Side-chain swaps in a minibinder for an IPExxxVDY family protein

The target is an IPExxxVDY family protein from a Bacteroidales bacterium.

Target sequence: MAKKISLKLGYESPFTVFSVFTSEKEYRLAWLINQQLGIELKRIADYSHYFSESQSGYFPIYRHHYKQYRMQMFLLGNKGEEGPIVNSSPVPDFLILFWNRSGLFDLKQFQKDVKKIQQVQTLVELNQKTLAKHEDFFYGLEYFLTEQKVI

Starting binder sequence: NMSEAEQLRASIKSLKKKAKELEKKGGEDETTQVKFVEDGEEENVTLSQIKILIEVYQAMLDAQ

This is the structural model for those sequences.
Amino acid sequence: MAKKISLKLGYESPFTVFSVFTSEKEYRLAWLINQQLGIELKRIADYSHYFSESQSGYFPIYRHHYKQYRMQMFLLGNKGEEGPIVNSSPVPDFLILFWNRSGLFDLKQFQKDVKKIQQVQTLVELNQKTLAKHEDFFYGLEYFLTEQKVI
Amino acid sequence: NMSEAEQLRASIKSLKKKAKELEKKGGEDETTQVKFVEDGEEENVTLSQIKILIEVYQAMLDAQ
Repeated sequence: MAKKISLKLGYESPFTVFSVFTSEKEYRLAWLINQQLGIELKRIADYSHYFSESQSGYFPIYRHHYKQYRMQMFLLGNKGEEGPIVNSSPVPDFLILFWNRSGLFDLKQFQKDVKKIQQVQTLVELNQKTLAKHEDFFYGLEYFLTEQKVI
Repeated sequence: NMSEAEQLRASIKSLKKKAKELEKKGGEDETTQVKFVEDGEEENVTLSQIKILIEVYQAMLDAQ
């Protein structure tokens, strides 16, 4: 339903999304981000991603709630045994996603801070047209996060 | 007044030129200053980082 309507009305993701390139493991990256930004990314239940009706995979996901902005930040593993969620070239190692991003949140400073982490090779914000190519994923993620009561 | 596609094309062209110059210098630690399309910020990056950035920007351009 929402996917079909979004395509006809022009897709606009409710997420602000960054691709992250690093050789670090998820728990180490979460720790490094927490130290650099002074936040508390905490692991939640693994995200169950459906590649098809019969093929799915589990991906680690961490969450931080920015109470003052009423927004959520997620760090999501992009690579798994069944393949990546976002299969671009190059394939991101992780995604950072903001739900309900506030215009008051200093996104430029966030990017500068994450880029100071030596182990982060590159951080790049994905444009809306790139996000539109993955709208099934974003609808699935939104459903999952709602079920987890974190959005 | 440049469209996002035009910005991406210009950035990719600039990054490829800078990557070529860094390849001439050698050394994994050599850096050059690049401008990020999404926020306009300038940062010093290595050749390996430029190669990743070119590929990401090309994928974003292809999504246009």

All structures and outcomes here are computed predictions, and none has been confirmed by experiment.

The first design combines D39E, E43Y, Q49L and Y57A in the binder. The set is predicted to destabilize binding. In the starting complex, binder D39 and E43 lie against target K108 and K115, Q49 hydrogen-bonds to the backbone of target Q121, and Y57 grazes target V124. Leucine cannot make the bond that Q49 does, but the variant has no reliable placement on the target and no single swap can be blamed. The starting sequence remains the working design.

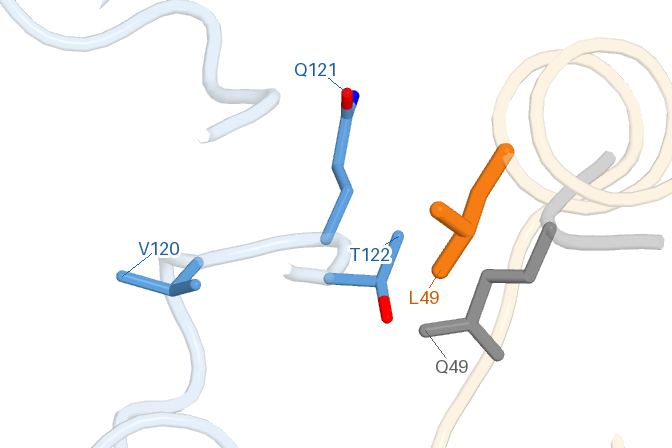
Q49L beside target V120, Q121 and T122, with the old side chain gray, the new one orange and target residues blue. The close-ups each come from a single predicted structure, whose polar contacts are dashed; the text counts only contacts that most of the models share.

The E4A variant, altered in the binder's first helix, is predicted to bind worse. Binder E4 rests against target N127 and hydrogen-bonds to it, whereas the alanine variant finds no dependable position. A methyl group has neither the reach nor the polar tip to meet that amide, which probably accounts for the loss. E4 stays.

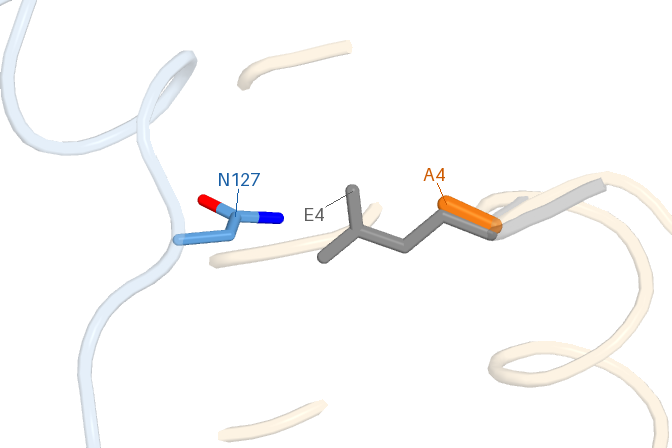
E4A near target N127, overlaid on the earlier pose.

Y57I, in the second helix, is expected to leave the binder inferior to the working design. The tyrosine only brushes target V124, yet with isoleucine the complex cannot be modelled with confidence. So faint a contact does not explain the result. The ring may instead support the binder's own fold, and it is retained.

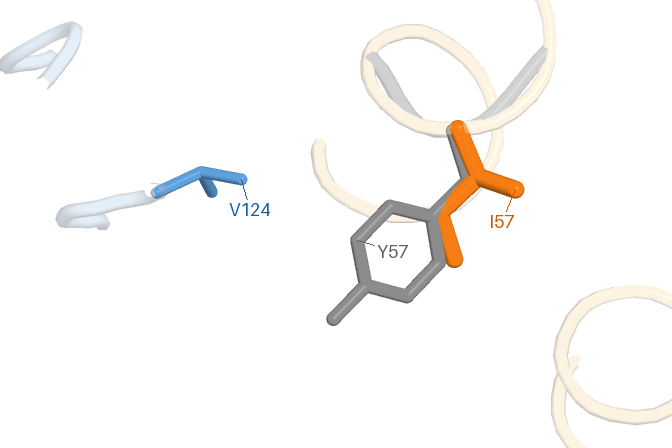
Y57I near target V124, overlaid on the earlier pose.

The E38D swap, in a binder loop, enhances predicted affinity. Like the glutamate, D38 lies against target E125 and hydrogen-bonds to its backbone, but it also touches target V124 and bonds to Q111. The neighboring binder residue D39 leaves target K108 for a hydrogen bond to Q111 and a salt bridge with K115. The shorter side chain appears to seat the loop where both carboxylates find partners. D38 enters the working design.

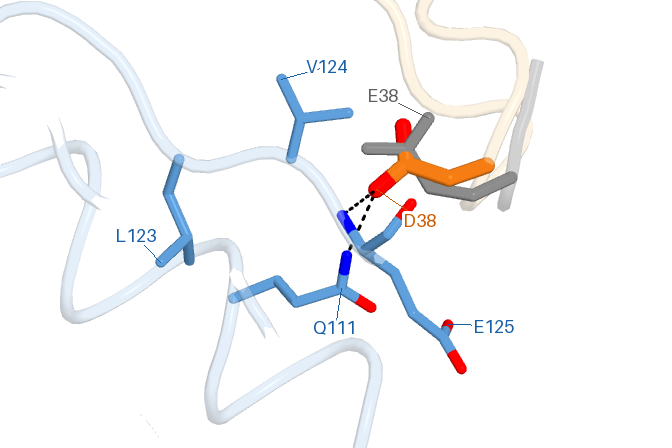
E38D with target Q111, L123, V124 and E125.

For D39Y, I52V and M60L together, the computed outcome is a large loss. Tyrosine removes the charge that pairs binder D39 with target K115. Valine shortens the side chain at 52, which meets target F21, Q121 and T122, and leucine replaces the flexible methionine beside target N127. The lost salt bridge is a plausible cause, though the variant's placement is too uncertain to say. All three swaps are dropped.

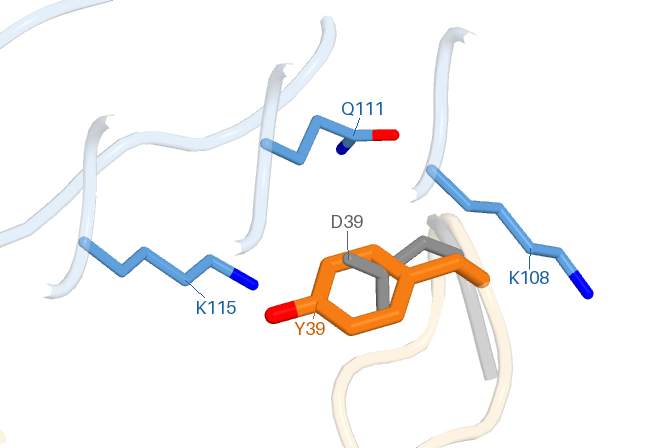
D39Y near target K108, Q111 and K115, overlaid on the earlier pose.

The next design carries Q49R alone, and the swap is modelled as strongly destabilizing for binding. Binder Q49, on the second helix, hydrogen-bonds to the backbone of target Q121, while the arginine variant has no well-defined bound position. Arginine can donate hydrogen bonds too, but its length and positive charge may fit poorly against this target strand. Glutamine is kept.

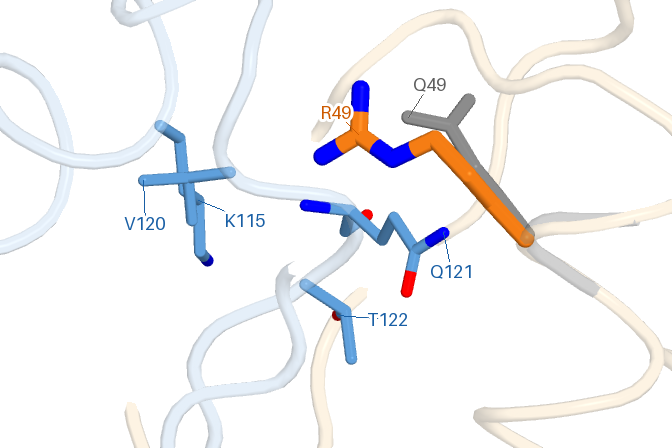
Q49R near target K115, V120, Q121 and T122, overlaid on the earlier pose.

The Q64N variant, changed at the binder's C-terminus, is predicted to bind better. Both amides lie against target K129 and hydrogen-bond to it, and elsewhere binder E41 loses a salt bridge with target K108. These contacts offer no reason for the gain. N64 is carried forward.

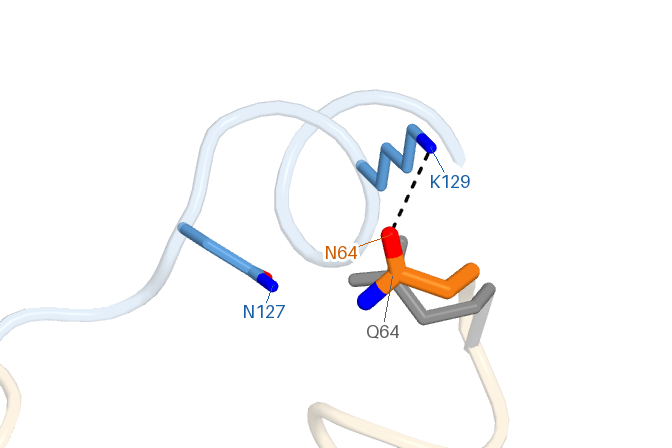
Q64N with target N127 and K129.

L8Y, A59S, M60Q and the reversal N64Q together yield a binder predicted to be superior to the working design. Where methionine simply rested on target N127, binder Q60 hydrogen-bonds to the backbone of target E125 and N127 and lies against L126 and N127. Binder Y8 just reaches target N127, S59 skims target S88 and S89, and Q64 lacks the bond that N64 made to target K129. An amide suits exposed backbone, so Q60 is the likeliest contributor, although this design does not isolate it. All four swaps are adopted.

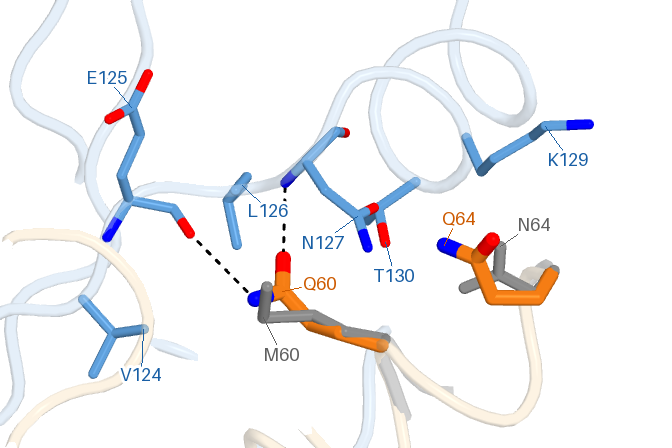
M60Q and N64Q with target V124, E125, L126, N127, K129 and T130.

The combination Y8L, D38W, E55V and A63N sharply reduces predicted affinity, and no trustworthy complex emerges. Tryptophan puts a bulky ring where binder D38 bonds to target Q111 and E125. Valine cannot keep the hydrogen bond from binder E55 to target S89. Asparagine adds bulk where A63 sits against target K129 and T130, and leucine replaces the lightly engaged Y8. Any of these could contribute, and none is kept.

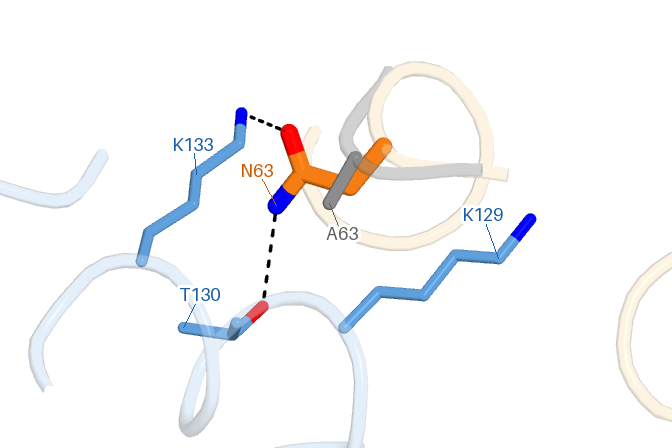
A63N with target K129, T130 and K133.

With D39L, I52A, V56H and A63H, the modelled result is a steep decline in binding. Leucine gives up the bonds of binder D39 to target Q111 and K115. Alanine withdraws much of the side chain that meets target F21, while histidines replace compact V56, against target F21, P90 and V124, and A63, against target K129 and T130. Both gaps and crowding are conceivable, but the variant cannot be placed reliably. The working design stands.

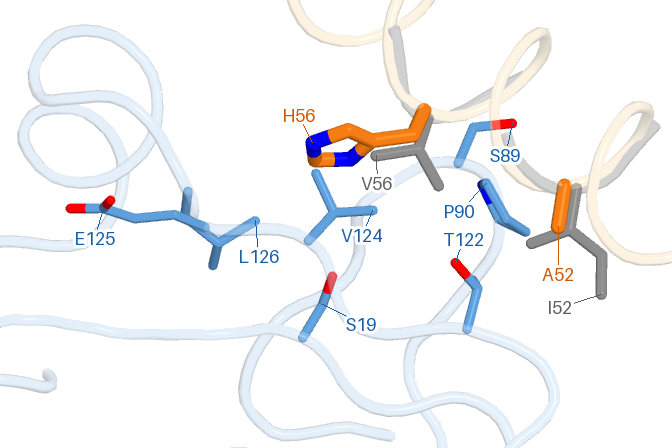
V56H and I52A near target S89, P90, T122 and V124, overlaid on the earlier pose.

A design with D38E, D39I, E55R and V56I is predicted to destabilize binding. Binder E38 still touches target E125 but forms neither hydrogen bond of D38. I39 contacts target K108 and Q111, bonding to K108 through its backbone, and the salt bridge to target K115 passes to binder E43. R55 keeps target P90 but loses S89, while I56 meets the same residues as valine. The weakened loop is a reasonable suspect, since E38 also fares worse than D38 in the single swap. The set is discarded.

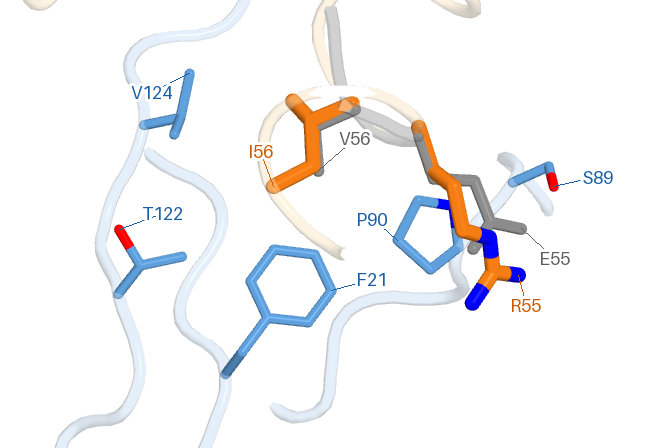
V56I and E55R with target F21, S89, P90, T122 and V124.

The variant bearing Y8L, F36Y and S59A is expected to bind far worse. Locally little changes: binder L8 grazes target N127, Y36 lies on target K115 as phenylalanine does, and A59 skims target S89. Farther away, binder Q60 loses its contact with target L126 and its bond to the N127 backbone, although Q64 regains its hold on target K129. The loosening of Q60 may matter, but it cannot be traced to one swap. None is adopted.

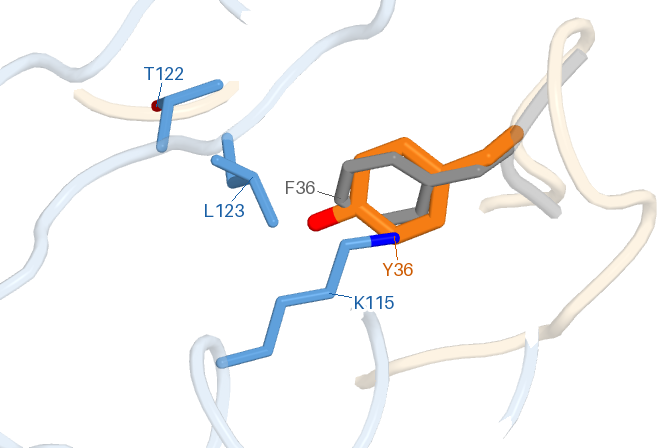
F36Y with target K115, T122 and L123.

Q49R, now made in the current working design, gives a binder computed to be far inferior. Glutamine touches target Q121 and bonds to its backbone, and arginine again leaves the complex unresolved. The same result in two backgrounds suggests that this site suits the smaller, neutral amide. Q49 stays.

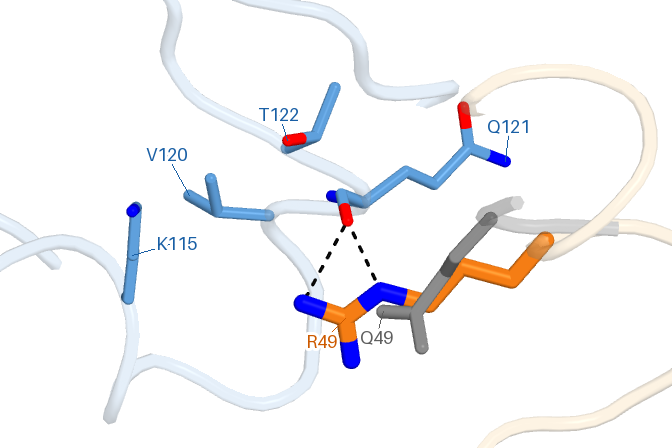
Q49R with target K115, V120, Q121 and T122.

The V37G swap, in the binder loop, reduces predicted affinity. Neither residue makes steady contact with the target, but the neighbors shift: binder F36 leaves target K115, and D38 loses target Q111 and V124. New contacts from binder Y8, E43 and L53 to target N127, K115 and T122, respectively, apparently do not compensate. Glycine probably loosens a loop that valine holds in shape, and V37 is retained.

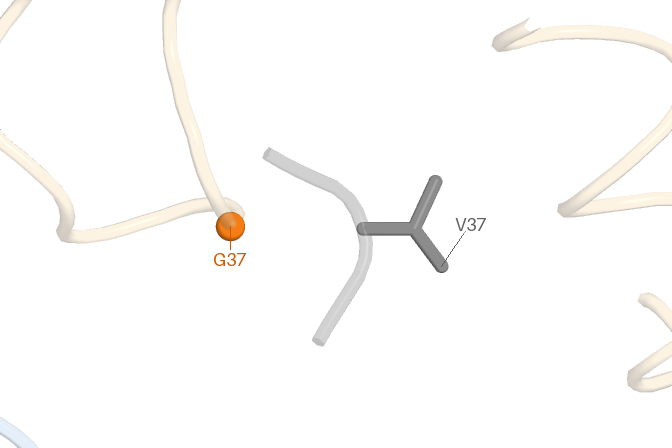
V37G, with the old binder overlaid on the new pose and no target residue close enough to draw.

For Q60N, the predicted outcome is a large loss of binding. Binder N60 only brushes target N127 and T130, without the bonds that glutamine makes to the E125 and N127 backbone. Binder Y57 and A63 also slip from target V124 and K129. The amide is the same but sits one methylene closer to the helix, so reach seems to be the issue. Q60 remains.

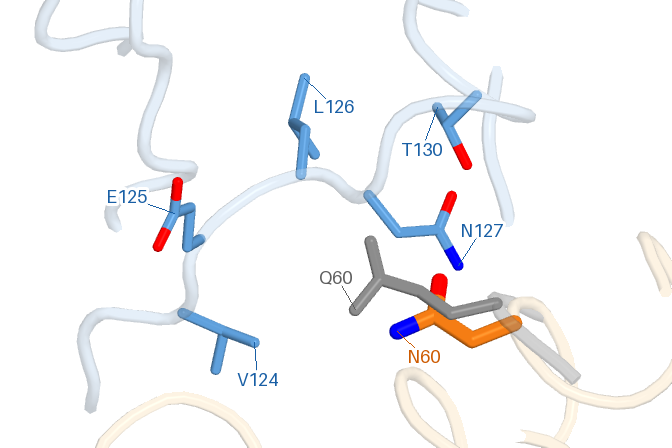
Q60N with target V124, E125, L126, N127 and T130.

The next design combines I52T, E55R and S59Y along the second helix, and the set is modelled as stabilizing for binding. Binder T52 keeps contact with target F21 and T122 and adds a hydrogen bond to Q121. R55 stays on target P90 but gives up the bond to S89. Y59 spreads over target S88, S89 and T130 and bonds to H134, covering surface that serine hardly reaches. Binder Y8 and Q60 also gain bonds to target N127 and T130, respectively. The new hydroxyls at 52 and 59 may drive the gain, though neither is tested alone. All three swaps join the working design.

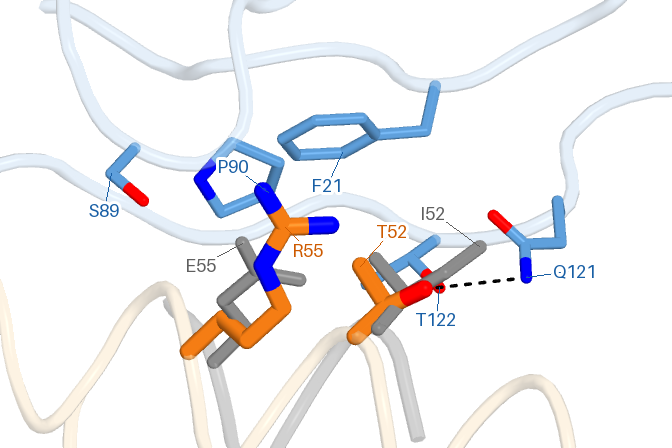
I52T and E55R with target F21, S89, P90, Q121 and T122.

The Q60K variant is predicted to bind far worse. Glutamine bonds to target T130 and the backbone of E125 and N127, whereas the lysine variant adopts a different pose, with K60 against target T146 and bonded to the backbone of I151. Lysine has length but cannot accept a hydrogen bond, so it presumably cannot stand in for the amide. The swap is dropped.

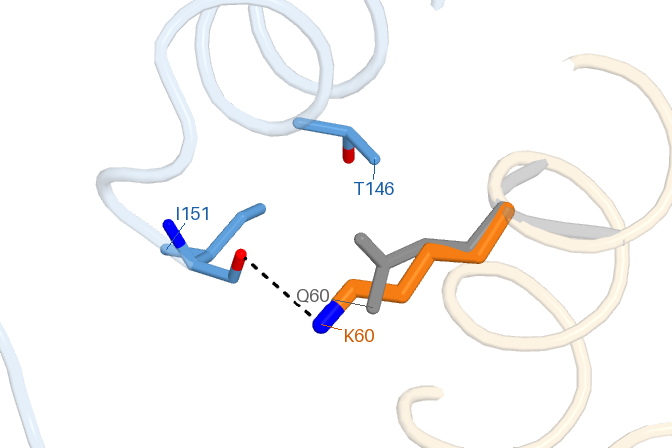
Q60K with target T146 and I151, the old binder overlaid on the new pose.

V56Q is expected to make the binder much weaker than the working design. Binder V56 nestles against target F21, P90 and V124, and with glutamine there is no credible bound arrangement. A longer, polar side chain would probably shed water on this nonpolar patch without finding a hydrogen-bond partner. Valine is kept.

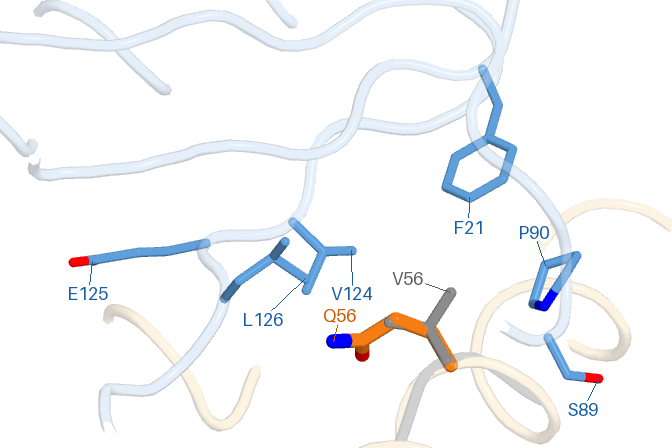
V56Q near target F21, P90 and V124, overlaid on the earlier pose.

Together, F36Y, Y59L and Q64R greatly reduce predicted affinity and leave the binder's position uncertain. Leucine lacks the ring and hydroxyl with which binder Y59 covers target S88, S89 and T130 and bonds to H134. Arginine at 64 brings positive charge near target K129, and tyrosine at 36 adds a hydroxyl to the ring lying on target K115. The effects cannot be separated, and the working design is unchanged.

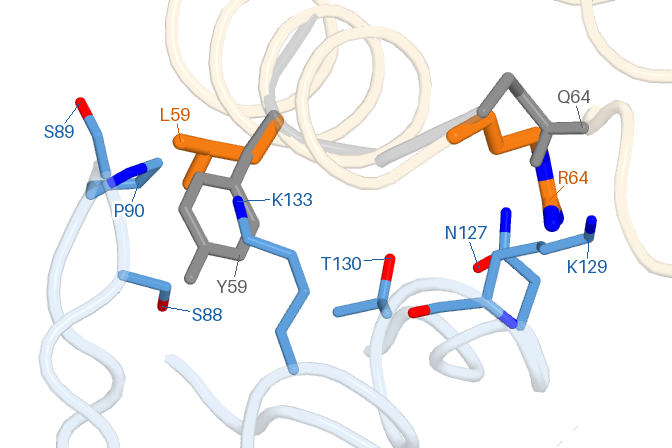
Y59L and Q64R near target S88, S89, N127, K129 and T130, overlaid on the earlier pose.

The best design overall carries L8Y, E38D, I52T, E55R, A59Y and M60Q relative to the start. It is predicted to bind far better than the starting binder, with a confidently modelled interface.

Final binder sequence: NMSEAEQYRASIKSLKKKAKELEKKGGEDETTQVKFVDDGEEENVTLSQIKTLIRVYQYQLDAQ

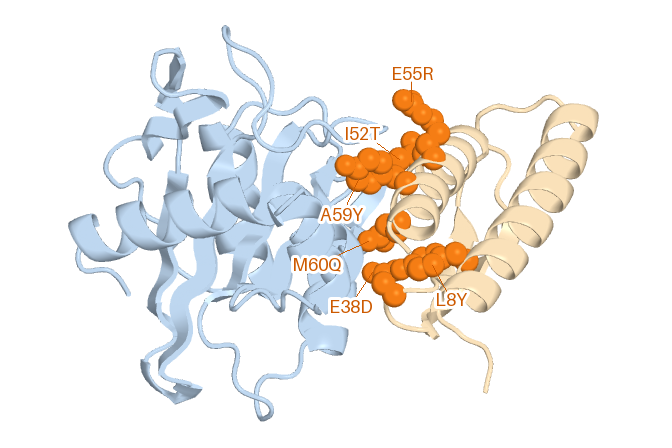
The final complex, with the target pale blue, the binder pale orange and side chains that differ from the start shown as orange spheres.

Against this target, the predictions favor a small nonpolar contact surrounded by polar side chains of the proper length. On the binder's second helix, V56 meets target F21, P90 and V124, Q49 bonds to the backbone of target Q121, and Q60 bonds to the backbone of target E125 and N127. In the binder loop, the short carboxylates D38 and D39 serve target Q111, K115 and E125, with V37 apparently holding them in place. Binder E4 beside target N127 and the aromatic Y57 are also worth preserving.

The predictions further favor Y8 near target N127, T52 near target F21 and Q121, Y59 reaching target H134, F36 on target K115 and a small A63 against target K129 and T130, although the evidence for these comes only from combined swaps. R55 appears in both a gain and a loss, so its own value is unsettled. The swaps to avoid are alanine at 4, glycine at 37, arginine at 49, glutamine at 56, isoleucine at 57 and asparagine or lysine at 60, and, less certainly, any that strips the charge from 38 or 39.